# Reshaping a minibinder for a tapeworm methyltransferase-domain protein

The target is a methyltransferase small domain-containing protein from the tapeworm order Cyclophyllidea, and the sequence here may cover just one domain. Its site spans several β-strands and the surrounding helices and loops.

Target sequence: MISTCISKKNLQMELQNLESFSNPKQNLEQYPTSAHVASDILFDMQTRHDAIEGKVVGDLGCGTGMLSIGAHLLDASFVVGFDIDEDAISDFQLNLEGNFSPESAARINLVVTDVKKLSPPTVKPFDTVILNPPFGTTDKNKGIDVEFLKVGLSMSNEHVYSLHKTTTRRVFRCFIPNFLFSIL

Starting binder, 94 residues: DEVFTFTFLFRLDSDKLAKNKEALLAFWQILYPLIQLAKKFRRRARKNGLSRKEFDREFAREQQKRAEKFAEELRRLYDDDDDVLRFDFRRDRR

Every structure and binding verdict here comes from computation, not experiment. Each design is built on, and compared with, the best design so far.

## What does Arg11→Lys do?

The prediction hardly moves. Lysine in this binder loop keeps arginine's salt bridge to target Glu86 and also rests against target Val112. Either positive side chain seems to serve, and the starting design stays.

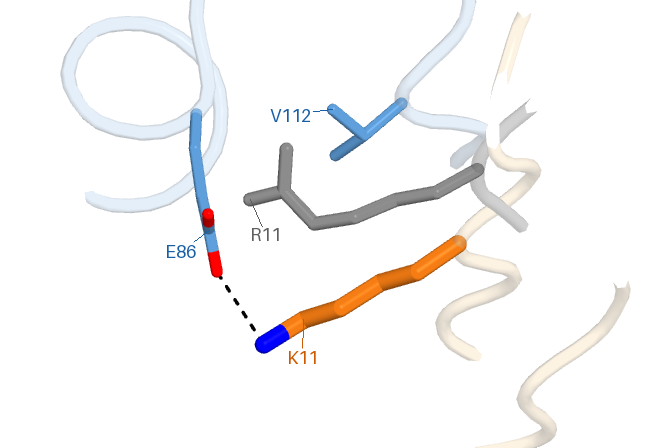
Arg11→Lys, with the old binder laid onto the new pose: old side chain gray, new one orange, and target Glu86 and Val112 blue. Only one of the repeated predictions is pictured each time, with dashes for its possible hydrogen bonds; the description keeps to bonds found in a majority of the models.

## How does Asn20→Trp fare?

It is expected to help greatly, and it is carried forward. Asparagine, in the binder's first helix, has no lasting contact. Tryptophan lies against target Lys117 and hydrogen-bonds to its backbone, so the large ring probably spans a gap that asparagine cannot.

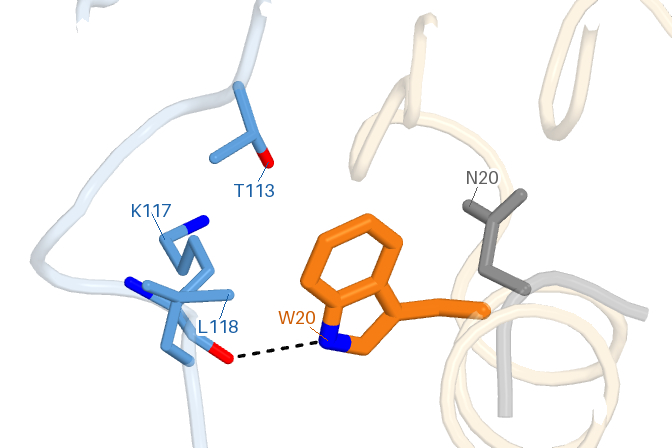
Asn20→Trp beside target Thr113, Lys117 and Leu118.

## What comes of Arg90→Thr?

The predicted effect is roughly neutral, and arginine stays. This residue on the binder's second strand pairs with target Glu97 in the starting design, but in the present comparison neither side chain holds a steady contact.

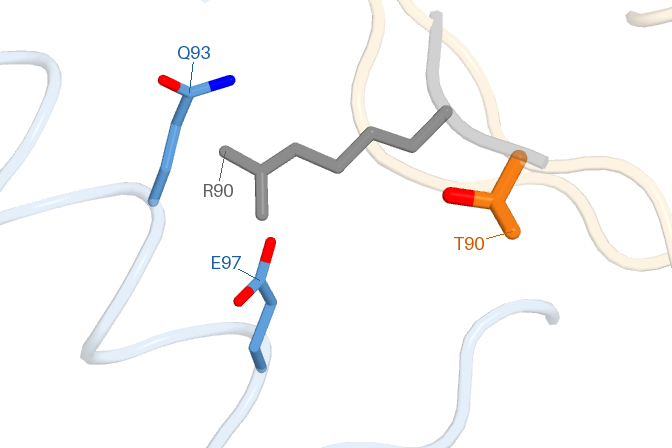
Arg90→Thr with target Gln93 and Glu97.

## What about Trp28→Met/Tyr32→Leu?

This first-helix pair is computed to be strongly unfavorable and is dropped. Binder Trp28 normally nestles among target Pro121, Pro125, Phe126 and Met155 and hydrogen-bonds to the Ser119 backbone, while binder Tyr32 touches target Val123. The variant cannot be placed reliably, so lost aromatic packing is only a plausible cause.

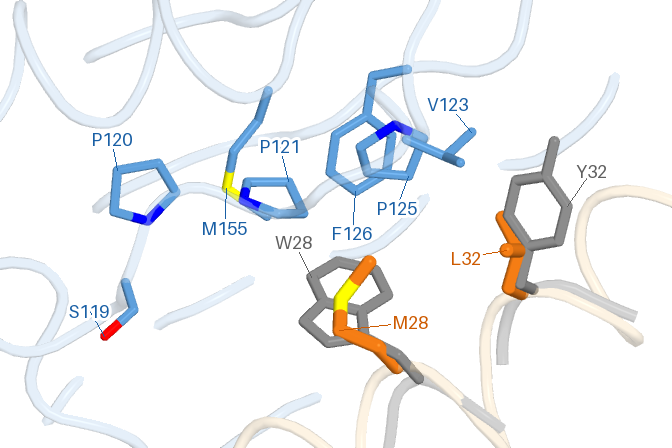
Trp28→Met/Tyr32→Leu with target Ser119, Pro121, Val123, Pro125, Phe126 and Met155.

## Where does Arg52→Glu/Arg57→Trp/Phe59→Ser land?

It comes out far behind in the prediction and is discarded. In the binder's second helix, Arg52 had paired with target Asp75, Arg57 had grazed target Glu103, and Phe59 had covered target Phe78, Ala106 and Arg107. Charge repulsion and lost hydrophobic contact could both contribute, but the new pose is too uncertain to tell.

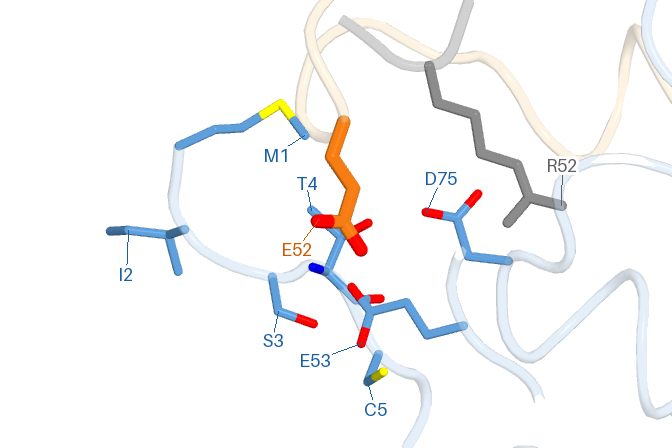
Arg52→Glu laid onto the earlier design's pose, with target Met1 through Cys5, Glu53 and Asp75.

## What happens with Tyr32→Leu/Gln63→Lys?

The predicted effect is positive, and both changes are kept. Binder Leu32 reaches target Pro121 and Pro125 as well as Val123. On the second helix, binder Lys63 retains glutamine's contacts with target Ala106 and adds a hydrogen bond to Asn109. Either could explain the gain. Leucine's acceptance here also points to Trp28→Met as the likelier problem in the earlier pair.

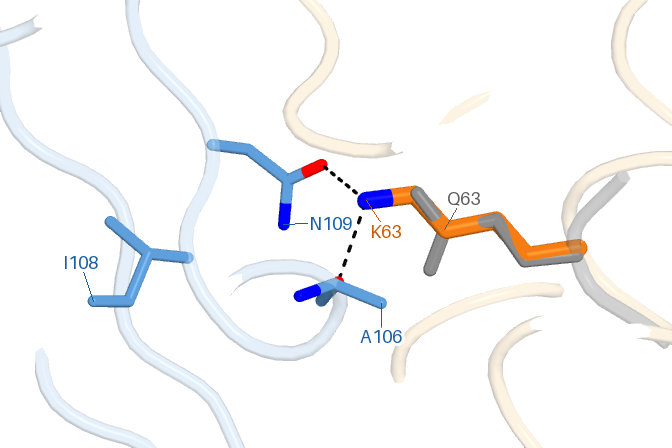
Gln63→Lys beside target Ala106, Ile108 and Asn109.

## How does Arg11→Pro/Arg42→Tyr/Glu72→Arg compare?

This design comes out ahead in the prediction and becomes the best design so far. At binder position 42, in the first helix, salt bridges to target Glu53 and Asp75 give way to a tyrosine that hydrogen-bonds to Glu53 and lies over Gly54 and Ser77. A flat ring may suit these small residues.

Binder Pro11 gives up contact with target Glu86 and Val112, and binder position 72 has no steady contact either way. No single change can take the credit.

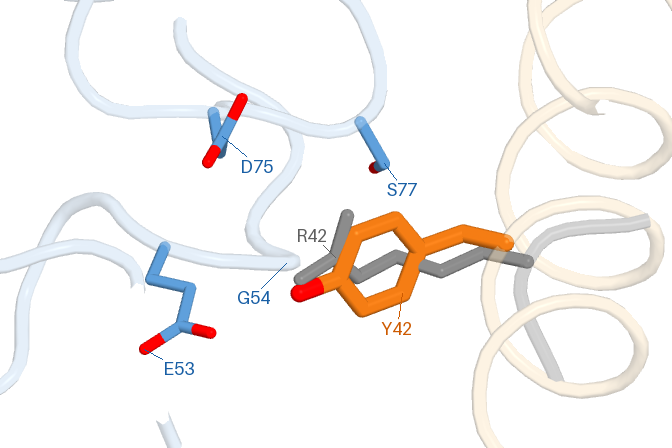
Arg42→Tyr with target Glu53, Gly54, Asp75 and Ser77.

## What does Val3→Ala/Ala38→Gly/Asp92→Arg do?

The computed result is about even, so none is kept. Binder Ala3 lets go of target Pro102 and Glu103, binder Gly38 only brushes target Phe78, and binder position 92 remains peripheral. New contacts elsewhere, including binder Leu34 against target Phe78, may compensate.

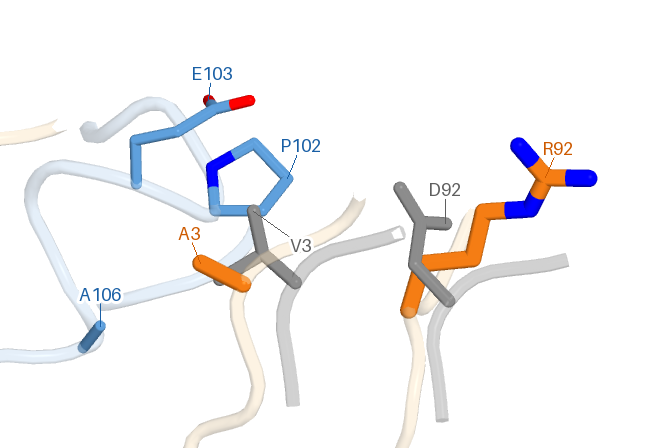
Val3→Ala/Asp92→Arg with target Pro102, Glu103 and Ala106.

## What follows from Lys39→Arg?

Little changes in the prediction, and lysine stays. From the binder's first helix, both side chains lean on target Val56 and form a salt bridge with Asp127, as fits their shared long, positively charged character.

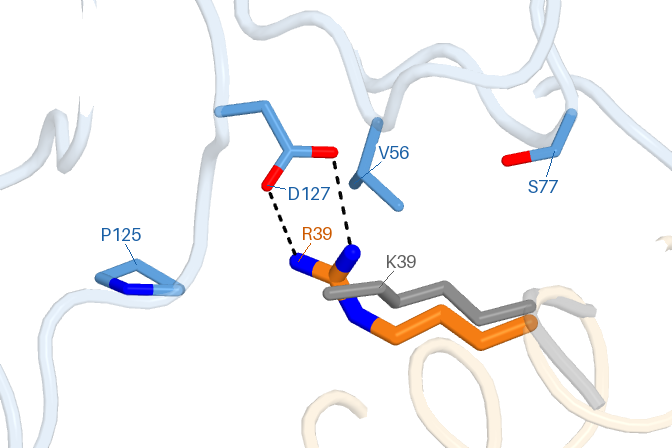
Lys39→Arg near target Val56, Ser77, Pro125 and Asp127.

## How does Phe8→Ile turn out?

It is expected to hurt and is left out. Phe8, in the binder's first strand, sits against target Asn109 and Val111 while its backbone pairs with Leu110 and Val112. Isoleucine keeps the Val111 and Val112 contacts and gains a backbone hydrogen bond to target Thr113, but loses the others. The ring may help seat the strand.

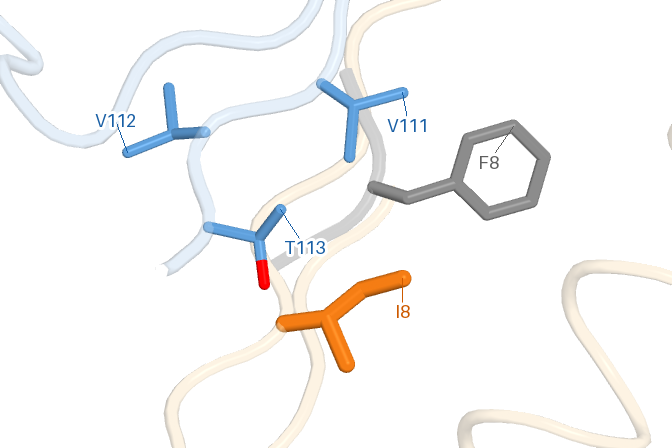
Phe8→Ile with target Val111, Val112 and Thr113, the old binder laid onto the new pose.

## What about Leu12→Phe/Leu34→Val/Lys39→Arg?

Together they are computed to be unfavorable and are not adopted. The binder's loop residue Phe12 adds contacts with target Ile84 and Lys117, its Val34 meets target Phe78, and its Arg39 bonds to the backbone of target Pro125. Binder Thr7 loses its hydrogen bond to target Gln93, but that also happens with the neutral Lys39→Arg alone. The contacts leave this result unexplained.

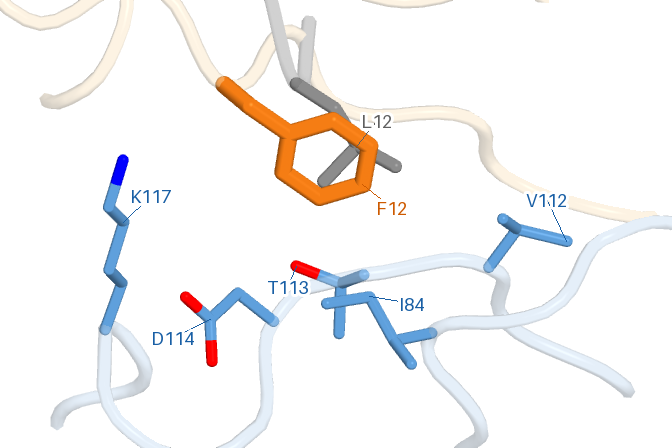
Leu12→Phe among target Ile84, Val112, Thr113, Asp114 and Lys117.

## Where does Phe6→Tyr/Ser14→Gly/Leu24→Ile land?

This design falls behind in the prediction and is set aside. Binder Tyr6 adds backbone pairing with target Leu110, and binder position 14 still only skims target Lys117. In the first helix, however, Ile24 loosens against target Leu118 and Trp20 loses its hydrogen bond to target Lys117, which may outweigh the strand's gain.

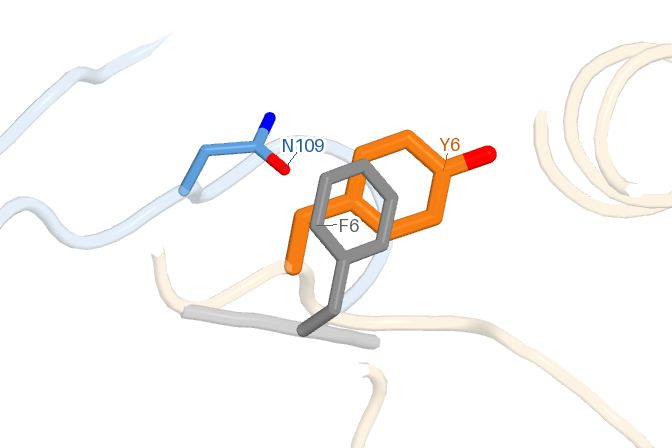
Phe6→Tyr beside target Asn109.

## What happens with Glu2→Gly?

The predicted effect is negative, so glutamate remains. Neither residue, near the binder's N-terminus, steadily touches the target, and the contacts offer no clear explanation.

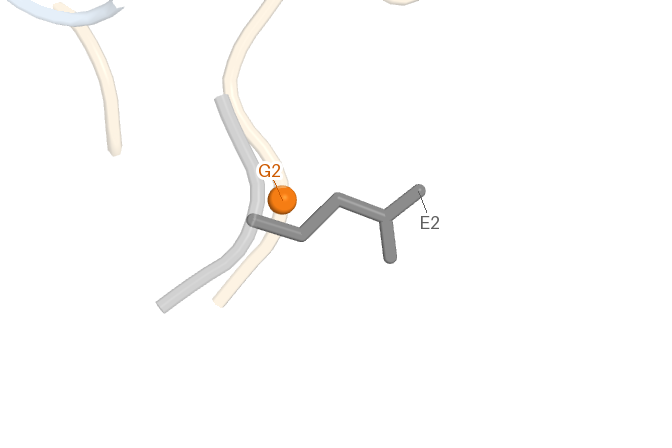
Glu2→Gly, with no target residue close enough to draw.

## How does Arg90→Glu fare?

Reversing the charge is expected to hurt, and arginine is retained. In the best design so far, binder Arg90 again forms a salt bridge with target Glu97, which glutamate cannot make. Since threonine is tolerated in an earlier design, the cost may reflect repulsion between acids, or a bridge that matters only in this later one.

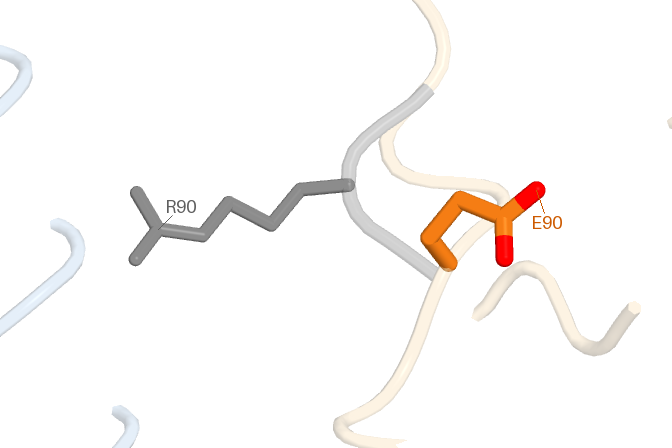
Arg90→Glu, the old binder laid onto the new pose, with no target residue near enough to draw.

## What comes of Val3→Ala/Thr7→Ala/Phe10→His?

The combination is computed to be unfavorable and goes no further. Binder Ala7 loses threonine's hydrogen bond to target Gln93 and pairs with the backbone of target Leu110 and Val112, previously binder Phe8's role, suggesting that the strand slips. Binder His10 forfeits phenylalanine's packing against target Val111, Thr113 and Leu118, perhaps being too polar for that patch. Binder Ala3 also loses contact, and the effects cannot be separated.

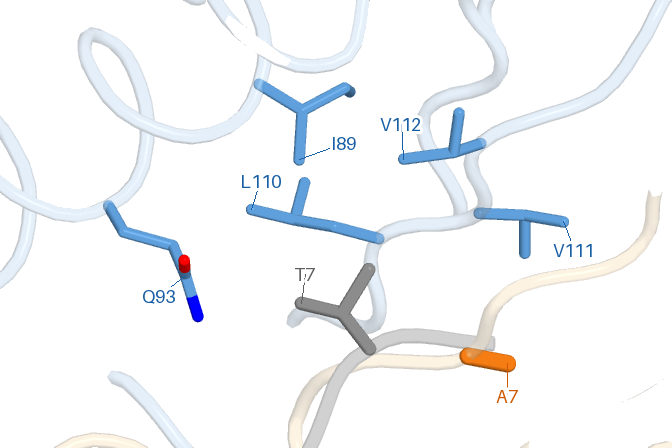
Thr7→Ala with target Ile89, Gln93, Leu110, Val111 and Val112.

## What does Leu9→Glu do?

It comes out about level in the prediction, and leucine stays. Glutamate on the binder's first strand still touches target Val112. It also brings a like charge near target Glu86, apparently at little net cost.

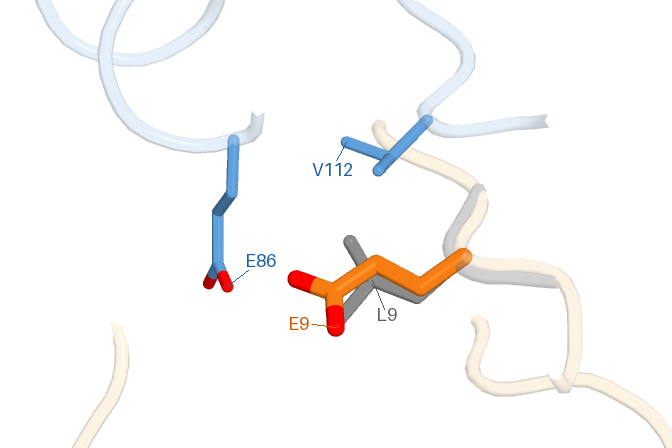
Leu9→Glu beside target Glu86 and Val112.

## How does Phe8→Trp/Tyr42→Gln compare?

The predicted effect is strongly negative, and neither is kept. Like isoleucine, binder Trp8 loses the contacts with target Asn109 and Leu110, suggesting that shape matters here beyond hydrophobicity. Binder Gln42 still touches target Ser77 but no longer Glu53 or Gly54. Either change could be responsible.

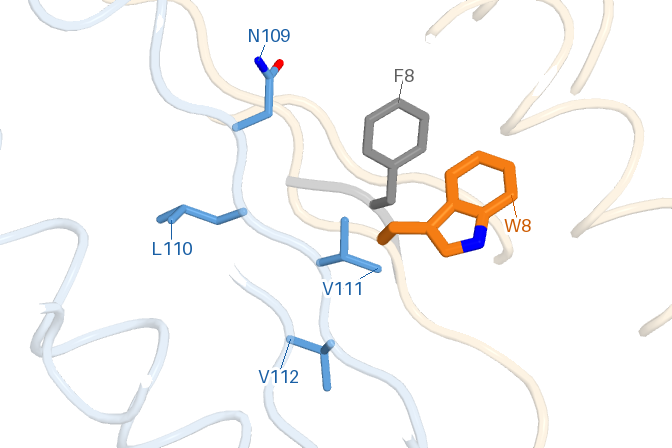
Phe8→Trp with target Asn109, Leu110, Val111 and Val112.

## What does this target want from a binder?

The best design overall carries Arg11→Pro/Asn20→Trp/Tyr32→Leu/Arg42→Tyr/Gln63→Lys/Glu72→Arg. It comes out far ahead of the start in the prediction, with a confidently modelled interface.

Final sequence: DEVFTFTFLFPLDSDKLAKWKEALLAFWQILLPLIQLAKKFYRRARKNGLSRKEFDREFAREKQKRAEKFARELRRLYDDDDDVLRFDFRRDRR

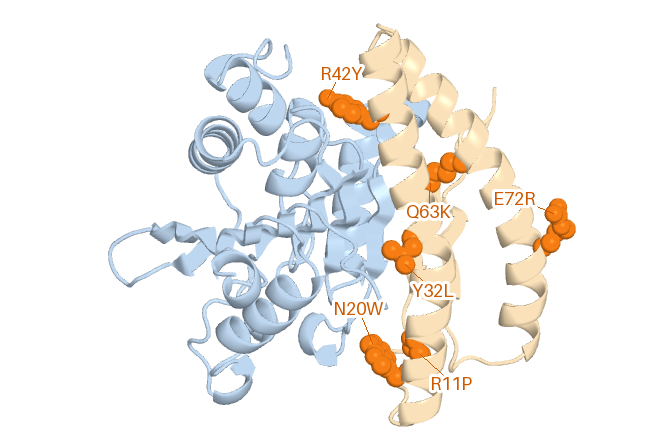
The final complex, with the target pale blue, the binder pale orange and side chains that differ from the start as orange spheres.

The predictions favor a binder strand paired with the backbone of target Leu110 and Val112, with phenylalanines at binder positions 8 and 10 covering target Val111. On the first helix, the clearest single gain is Trp20 against target Lys117.

Evidence from combined changes also favors binder Trp28 and Leu32 on the target's proline-rich loop, binder Tyr42 over target Gly54, binder Phe59 on target Phe78, and binder Lys63 by target Asn109. Positive side chains at binder positions 39, 52 and 90 complement target Asp127, Asp75 and Glu97, while binder positions 9 and 11 appear tolerant.

The predictions argue against isoleucine at binder position 8, glycine at 2 and glutamate at 90, and, less directly, against replacing the aromatic residues at 10, 28, 42 and 59.